Substitutions in a minibinder against a RelE/ParE family toxin

A lone phenylalanine supplies the only aromatic side chain at the binding site on this target, a type II toxin-antitoxin system RelE/ParE family toxin from Epilithonimonas sp. The site is mostly helical, mixing aliphatic residues with glutamates and lysines. All structures and effects on binding described here come from computational prediction, and none is measured.

Target sequence, possibly one domain of the protein: MYIELSFQALQDIEEILEYYSRINQKLPTKFLERIEEAKSRIVNSELGFEIKYKTVRTVLLKQFPYHLHYVLKDDNIIIIAVLHSRINPKTYLY

Starting binder, 64 residues: QESDEAALNVVIRRARKILRESGSLSPETARRMLEEAEEEAEKLGYDALPSWVRDILRALAKQQ

Backbone model:
């Protein structure tokens, strides 16, 4: 089992990195570290076999107010969006 | 003093530009540029950056 990111999730990350680079040049690398830590927590959590199509789960990043939104597909985890915690999307672009 | 942070940010900016412009680059060119960026990130010893570059590479391969 491994994690993939959709193209939209990668673009979400790119926009966030641009935002933080304007604030402090050390933040982009820290943000990417929190992304990798969150990926590890998703992999380490036991996902039930009750996961069905179109069920989106979320995990909160440490230190940053962003959630990873992800689904299970086949034997993999796909991160489909990285959104500010205040955003509660009804549909996803991926 | 050399700054690993500055070198990491150069690699980050290159990867970001490739991702933003991926629709205007040939897939082969984008892959080559990202593979070079991944190698540079690995030399700096910062694991999260090569990981993100590899994620971009995987996503581009699936668009074909």
């Amino acid at each position: 089992m491994y994690i993939e990111l959709s193209f939209q999730a990668l673009q979400d990350i790119e926009e966030i990195l641009e935002y933080y680079s304007r604030i402090n040049q050390k933040l982009p690398t820290k943000f990417l570290e929190r992304i990798e830590e969150a990926k590890s927590r998703i992999v380490n959590s036991e996902l039930g076999f009750e996961i069905k199509y179109k069920t989106v789960r979320t995990v909160l990043l440490k230190q940053f107010p962003y959630h990873l939104h992800y689904v299970l597909k086949d034997d993999n985890i796909i991160i489909i969006a990285v959104l500010h915690s205040r955003i509660n999307p009804k549909t996803y672009l991926y | 003093q050399e700054s690993d942070e500055a070198a990491l940010n150069v690699v980050i900016r290159r990867a970001r530009k490739i991702l933003r412009e991926s629709g205007s680059l040939s897939p082969e060119t984008a892959r080559r540029m990202l593979e070079e960026a991944e190698e540079e990130a690995e030399k700096l010893g910062y694991d999260a950056l090569p990981s993100w570059v590899r994620d971009i590479l995987r996503a581009l391969a699936k668009q074909q």

The binder meets the target with its first and third helices and a loop. Substitutions are always in the binder, and each mutant is made from, and compared with, the best design so far, initially the starting one.

The first mutant is E5N+W52I. In helix 1, Glu5 rests on target Lys26 and hydrogen-bonds to Thr29; in helix 3, Trp52 lies against target Ile13, Glu14, Leu17 and Leu32. When binding is assessed, the mutant is predicted to bind far less strongly, and it finds no reliable placement. Isoleucine may be too small for this largely hydrophobic patch, though either substitution could be responsible.

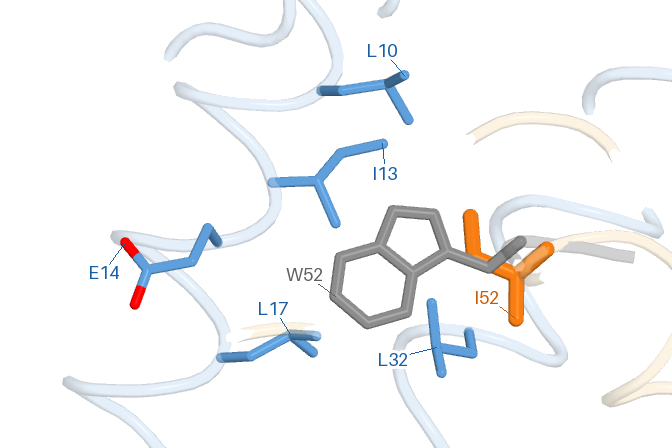
W52I near target Leu10, Ile13, Glu14, Leu17 and Leu32, with the old side chain gray, the new one orange and target residues blue. These views use one predicted model apiece and draw its polar contacts as dashes; the text goes by what most predictions agree on, which may be fewer bonds.

In Y46F+S51G+Q63R, loop residue Tyr46 starts out against target Thr29 and Glu33, hydrogen-bonded to the Thr29 backbone. In helix 3, Ser51 hydrogen-bonds to target Glu36 and Gln63 touches Phe7. The predicted effect is to weaken binding. Arg63 stays on Phe7, but Phe46 and Gly51 make no lasting contact, and helix 1 gives up target Gln25, Lys26 and Thr29 while gaining Gln11. Removing both hydroxyls may let the binder shift.

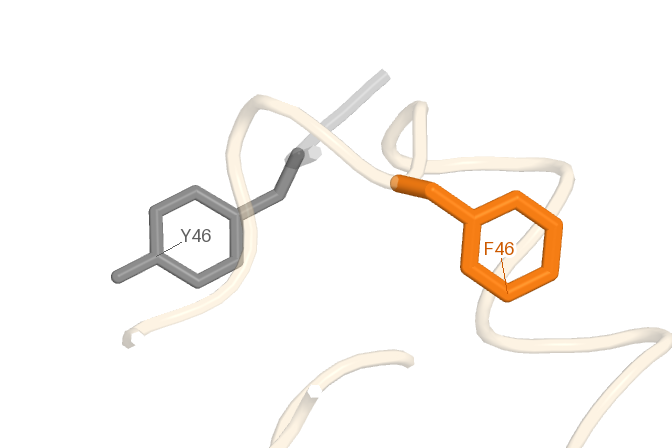
Y46F, with the old binder overlaid on the new pose and no target residue near enough to draw.

E5R+L60I alters Glu5, beside target Lys26 and Thr29, and Leu60 of helix 3, which grazes target Phe7. This mutant is expected to perform far worse against the target, and its docking is uncertain. Arginine could be repelled by Lys26, or the β-branched isoleucine could disturb the helix.

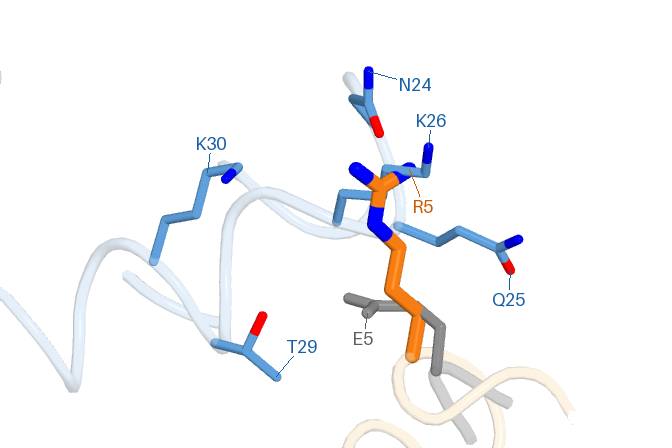
E5R overlaid on the earlier design's pose, near target Gln25, Lys26, Thr29 and Lys30.

V10S+Q63R changes Val10 of helix 1, which has no persistent target contact, and Gln63, on target Phe7. By prediction, the pair renders the binder more potent. Ser10 remains off the interface and Arg63 keeps the Phe7 contact. Arginine can stack on an aromatic ring, but the contacts do not explain the gain. Both substitutions are carried forward.

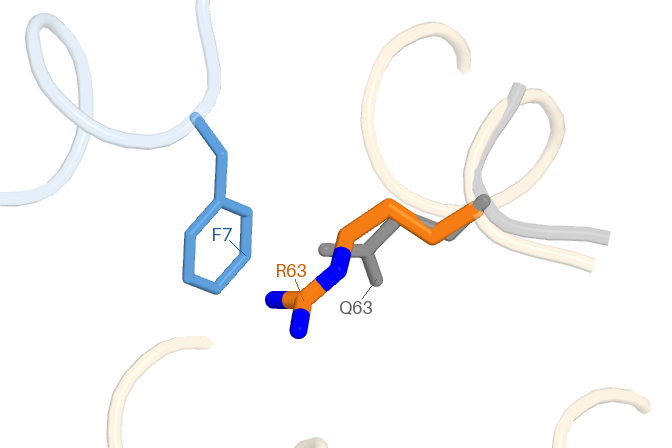
Q63R beside target Phe7.

N9G+I56Y+A59F replaces Asn9, hydrogen-bonded to the backbone of target Gln25, and two helix 3 residues: Ile56, on target Leu10, and Ala59, just reaching Leu5, Phe7 and Leu10. The mutant is computed to bind far less strongly, with no dependable bound arrangement. Two new rings may crowd the surface around Leu10, while glycine may loosen helix 1.

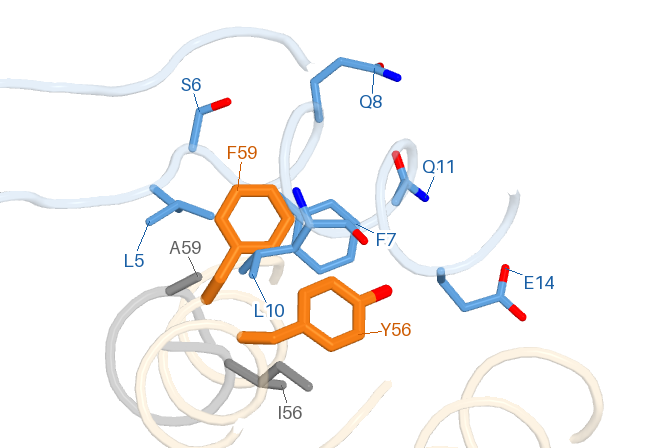
A59F and I56Y overlaid on the earlier design's pose, near target Leu5, Phe7, Leu10 and Gln11.

S3E+P50V+W52F changes Ser3 and Pro50, neither in regular contact with the target, and Trp52, now on target Ile13, Leu17 and Leu32. Their modelled effect is to strengthen binding. Phe52 keeps those partners and adds Leu10, while binder Ile12 and Tyr46 pick up target Thr29 and Ala48 leaves Glu36. The smaller ring may seat better among the aliphatic side chains, although Glu3 and Val50 could contribute indirectly. This mutant becomes the best design so far.

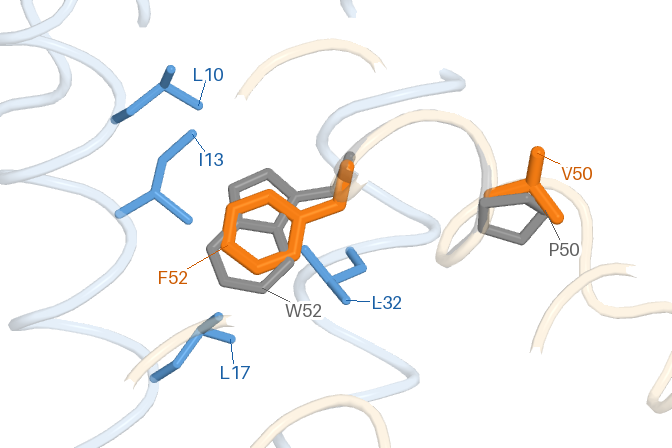
W52F and P50V, with target Leu10, Ile13, Leu17 and Leu32.

L19A+R63K concerns Leu19 of helix 1, which covers target Phe7, Leu10 and Glu14, and Arg63, also on Phe7. Its predicted performance is far worse. Lys63 still meets Phe7, but Ala19 hardly reaches it, and binder Ile12 loses target Thr29. Lost hydrophobic burial at position 19 is the likelier cause.

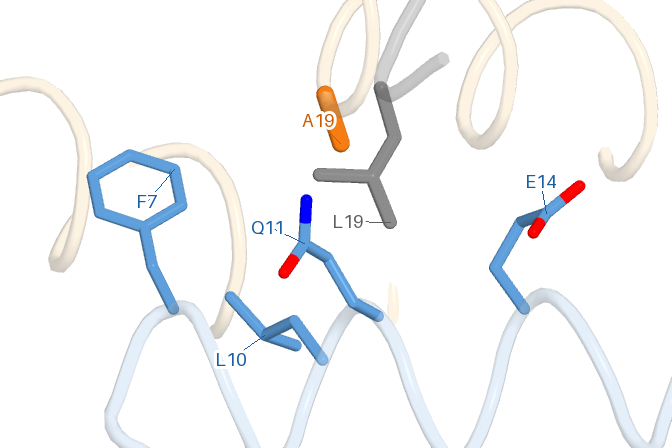
L19A with target Phe7, Leu10, Gln11 and Glu14.

E5S+D55K+R63E replaces Glu5, on target Lys26, Arg63, on Phe7, and Asp55 of helix 3, which lies near target Glu36 and forms a salt bridge with Lys39. These changes are expected to leave the binder far less potent, and no trustworthy complex emerges. Lysine might suit Glu36, but it would face a like charge in Lys39; the other substitutions may also matter.

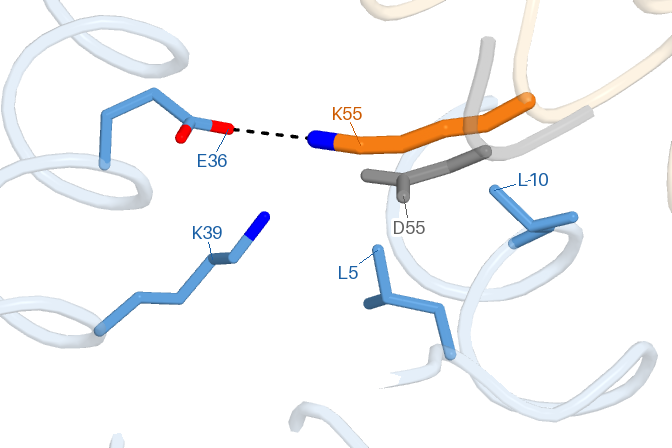
D55K with target Leu5, Leu10, Glu36 and Lys39.

L19D+A59L+K62S alters Leu19, on target Phe7, Leu10 and Glu14; Ala59, marginally near Leu5, Phe7 and Leu10; and Lys62, salt-bridged to Glu4 of a target strand. The mutant is predicted to bind less strongly. Leu59 reaches target Ser6 and Leu10, but Ser62 lets go of Glu4. Asp19 sits beside Glu14, whose salt bridges with binder Arg16 and Arg20 disappear, suggesting that the added acid disrupts this charge cluster.

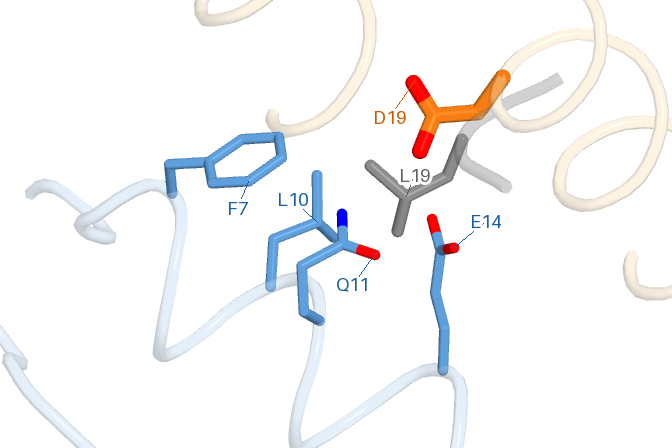
L19D with target Phe7, Leu10, Gln11 and Glu14.

R20H+S51L replaces Arg20 of helix 1, salt-bridged to target Glu14, and Ser51, hydrogen-bonded to Glu36. In the model, binding is left about as it is. His20 hydrogen-bonds to Glu14 and touches Gln11 and Glu15, and Leu51 leans on Glu36. These and other new contacts may offset losses at target Gln25, Lys26 and Thr29. Neither substitution is kept.

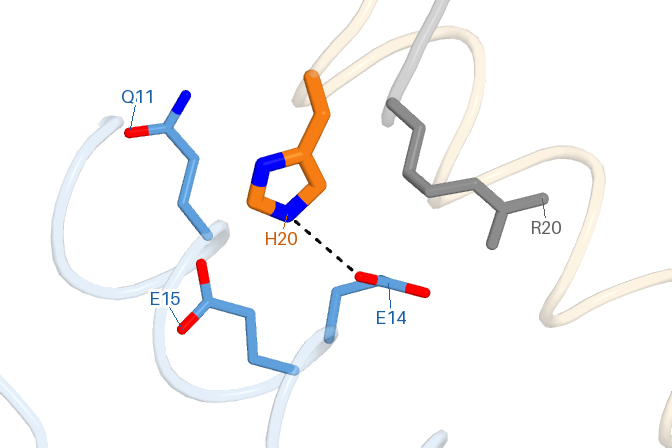
R20H with target Gln11, Glu14 and Glu15.

E5T+R63N changes Glu5, on target Lys26, and Arg63, on Phe7. Computed performance is roughly on par, and the mutant is not adopted. Thr5 moves to target Gln25 and Asn63 only brushes Phe7, so neither original contact appears essential.

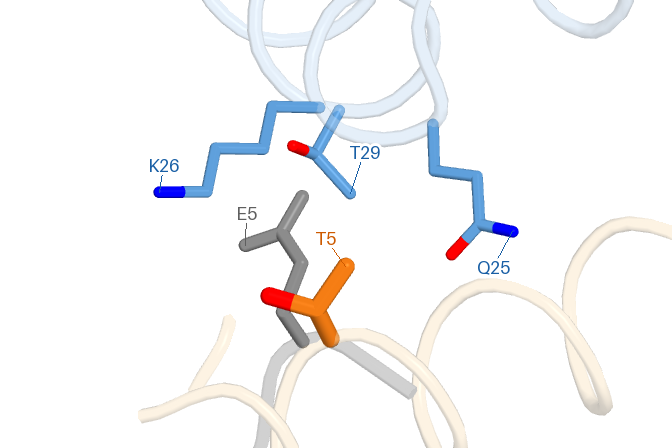
E5T with target Gln25, Lys26 and Thr29.

R16K+F52W alters two central residues. Arg16 of helix 1 lies along target Leu17 and forms salt bridges with Glu14 and Glu18, while Phe52 contacts Leu10, Ile13, Leu17 and Leu32. The pair is predicted to make the binder less potent. Lys16 bridges only to Glu18, Trp52 trades Leu10 for Glu14, and binder Asn9 and Ile12 lose contacts. Arginine's broad guanidinium probably spans the glutamates better than an amine, but the return to tryptophan may share responsibility.

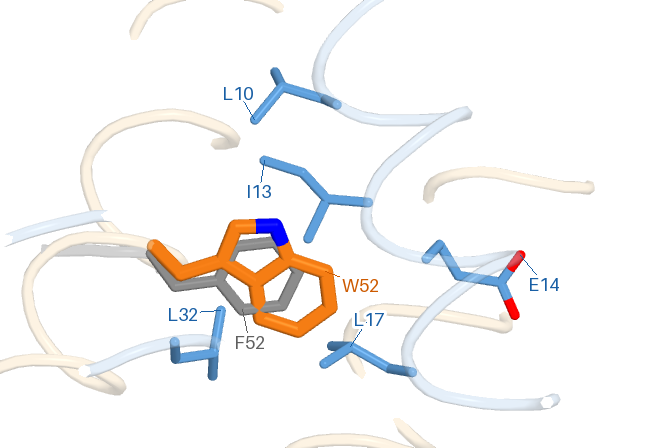
F52W with target Leu10, Ile13, Glu14, Leu17 and Leu32.

R16H+A48L+R63L replaces Arg16, bridging target Glu14 and Glu18; Ala48 of helix 3, against Leu32 and Glu33; and Arg63, on Phe7. The mutant is modelled as binding far less strongly. His16 hydrogen-bonds to Glu14 but forms no salt bridge, Leu48 extends to Glu36, and Leu63 stays on Phe7. Helix 1 slips from target Gln25 and Thr29, plausibly through lost charge pairing, added bulk at position 48, or both.

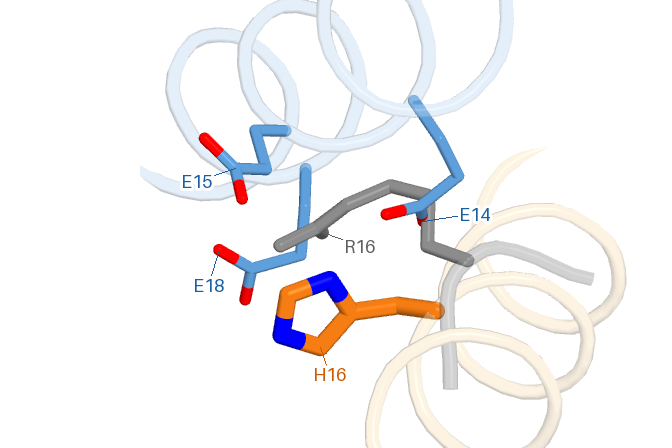
R16H with target Glu14, Glu15 and Glu18, the old binder overlaid on the new pose.

I12T+R63S shortens Ile12 of helix 1, on target Pro28, Thr29 and Leu32, and Arg63, on Phe7. The expected effect on binding is negligible, and the pair is not retained. Thr12 only skims target Leu17, Ser63 leaves the interface, and binder Asn9 and Leu60 lose Gln25 and Phe7, respectively. These contacts seem dispensable, though the structure does not show why.

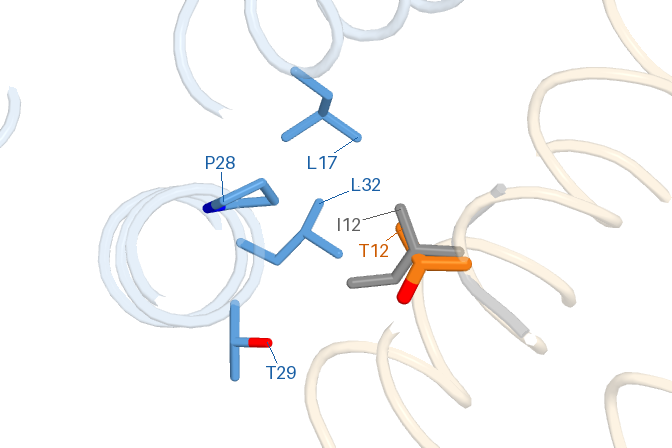
I12T with target Leu17, Pro28, Thr29 and Leu32.

R16F+I56L changes Arg16, paired with target Glu14 and Glu18, and Ile56, on Leu10. The mutant performs worse in the prediction. Leu56 preserves the Leu10 contact, whereas Phe16 turns to Leu10, Ile13 and Glu14, and binder Leu19 loses Leu10. Hydrophobic packing apparently fails to replace the salt bridges.

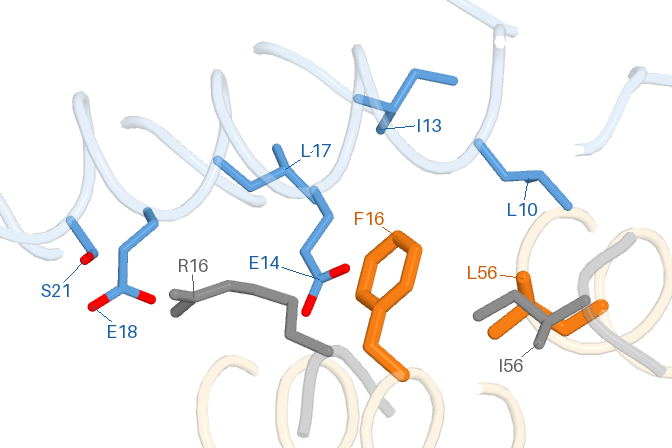
R16F and I56L with target Leu10, Ile13, Glu14, Leu17 and Glu18.

K62R+R63L alters the end of helix 3, where Lys62 pairs with target Glu4 and Arg63 rests on Phe7. Predicted potency is about equal, so the best design so far stands. Arg62 keeps the salt bridge and adds a hydrogen bond to the backbone of target Leu5, while Leu63 contacts Phe7. Either basic residue appears to serve at position 62.

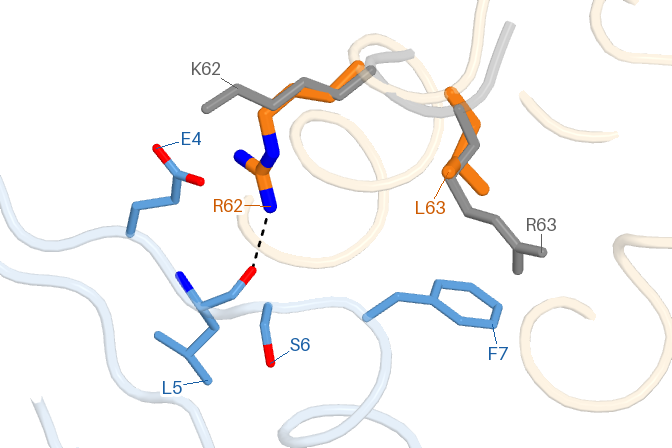
K62R and R63L with target Glu4, Leu5, Ser6 and Phe7.

S22I+Y46N replaces Ser22 of helix 1, at the fringe of target Phe7, and Tyr46, which lies on and hydrogen-bonds to Thr29 and Glu33. The mutant is computed to bind about as strongly and is set aside. Asn46 retains only the Glu33 hydrogen bond, and binder Leu8 and Leu60 lose their contacts. Ile22 now sits against Phe7, which may compensate.

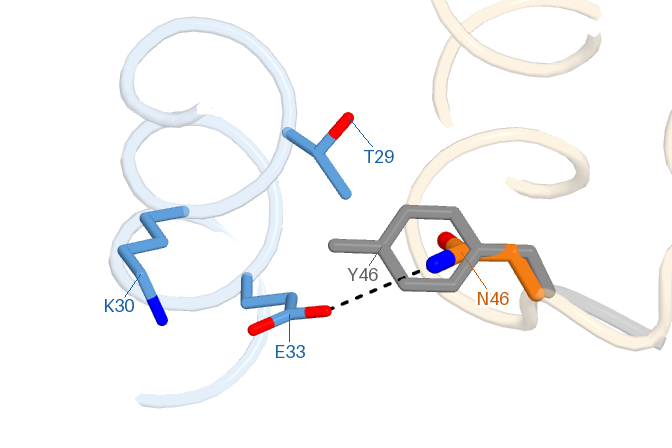
Y46N with target Thr29, Lys30 and Glu33.

L19S+R20Q+R63K changes Leu19, on target Phe7, Leu10 and Glu14; Arg20, salt-bridged to Glu14; and Arg63, on Phe7. The predicted result is a large weakening of binding. Ser19 hydrogen-bonds to Glu14 but abandons the hydrophobic residues, Gln20 scarcely reaches Glu14, and binder Arg16 loses its bridge to it. Lys63 stays on Phe7. As with alanine and aspartate, removing Leu19 seems to cost important packing, here compounded by lost charge pairing.

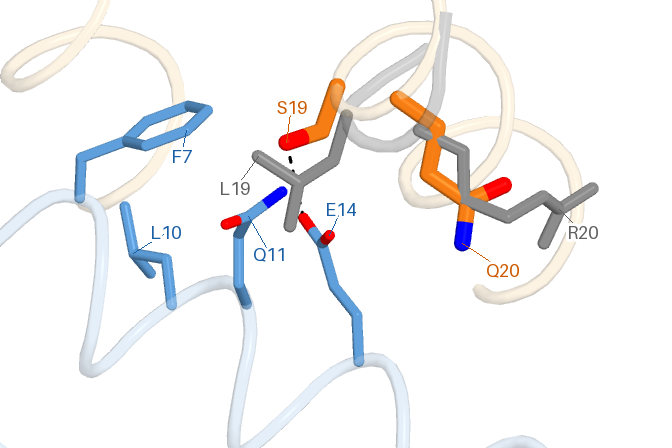
L19S and R20Q with target Phe7, Leu10, Gln11 and Glu14.

A48L+R63Y enlarges Ala48, against target Leu32 and Glu33, and replaces Arg63, on Phe7. Modelled performance is far worse. Tyr63 remains on Phe7 and Leu48 adds Glu36, but binder Tyr46 loses its Thr29 backbone bond and its packing on Glu33, and Ile12 loses Pro28. Leucine may wedge this end of the interface apart, consistent with the earlier A48L mutant, although neither isolates it.

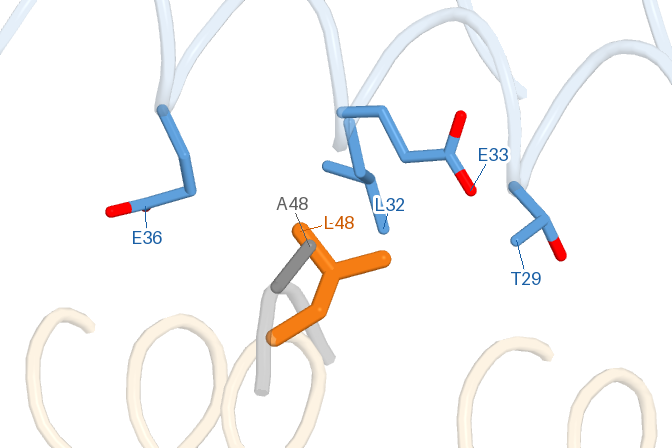
A48L with target Thr29, Leu32, Glu33 and Glu36.

The best design overall carries S3E+V10S+P50V+W52F+Q63R. It is predicted to bind far better than the starting design, with a confidently modelled interface.

Final sequence: QEEDEAALNSVIRRARKILRESGSLSPETARRMLEEAEEEAEKLGYDALVSFVRDILRALAKRQ

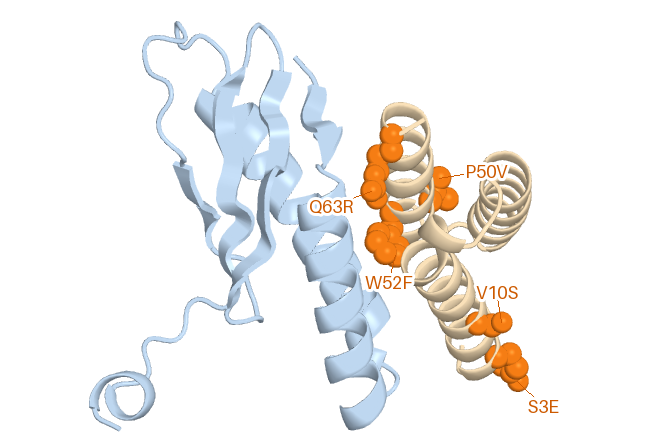
The final complex, with the target pale blue, the binder pale orange and side chains that differ from the start as orange spheres.

The predictions favor a hydrophobic center bordered by matched charges, though every mutant combines substitutions and individual roles remain inferences. At the center, they favor binder Phe52 on target Leu10, Ile13, Leu17 and Leu32, and binder Leu19 on target Phe7 and Leu10. Around it, they favor binder Arg16 between target Glu14 and Glu18, Arg20 or perhaps histidine beside Glu14, Asp55 near Lys39, and a basic residue at position 62 facing Glu4. Position 48 appears to need a small side chain, and position 46 a hydrogen-bonding one.

Binder positions 5, 12 and 63 tolerate some replacements, including threonine at the first two and asparagine, serine or leucine at the last. The predictions disfavor mutants with a small or polar residue at 19, lysine, histidine or phenylalanine at 16, leucine at 48, isoleucine at 52, lysine at 55, or aromatic rings at both 56 and 59.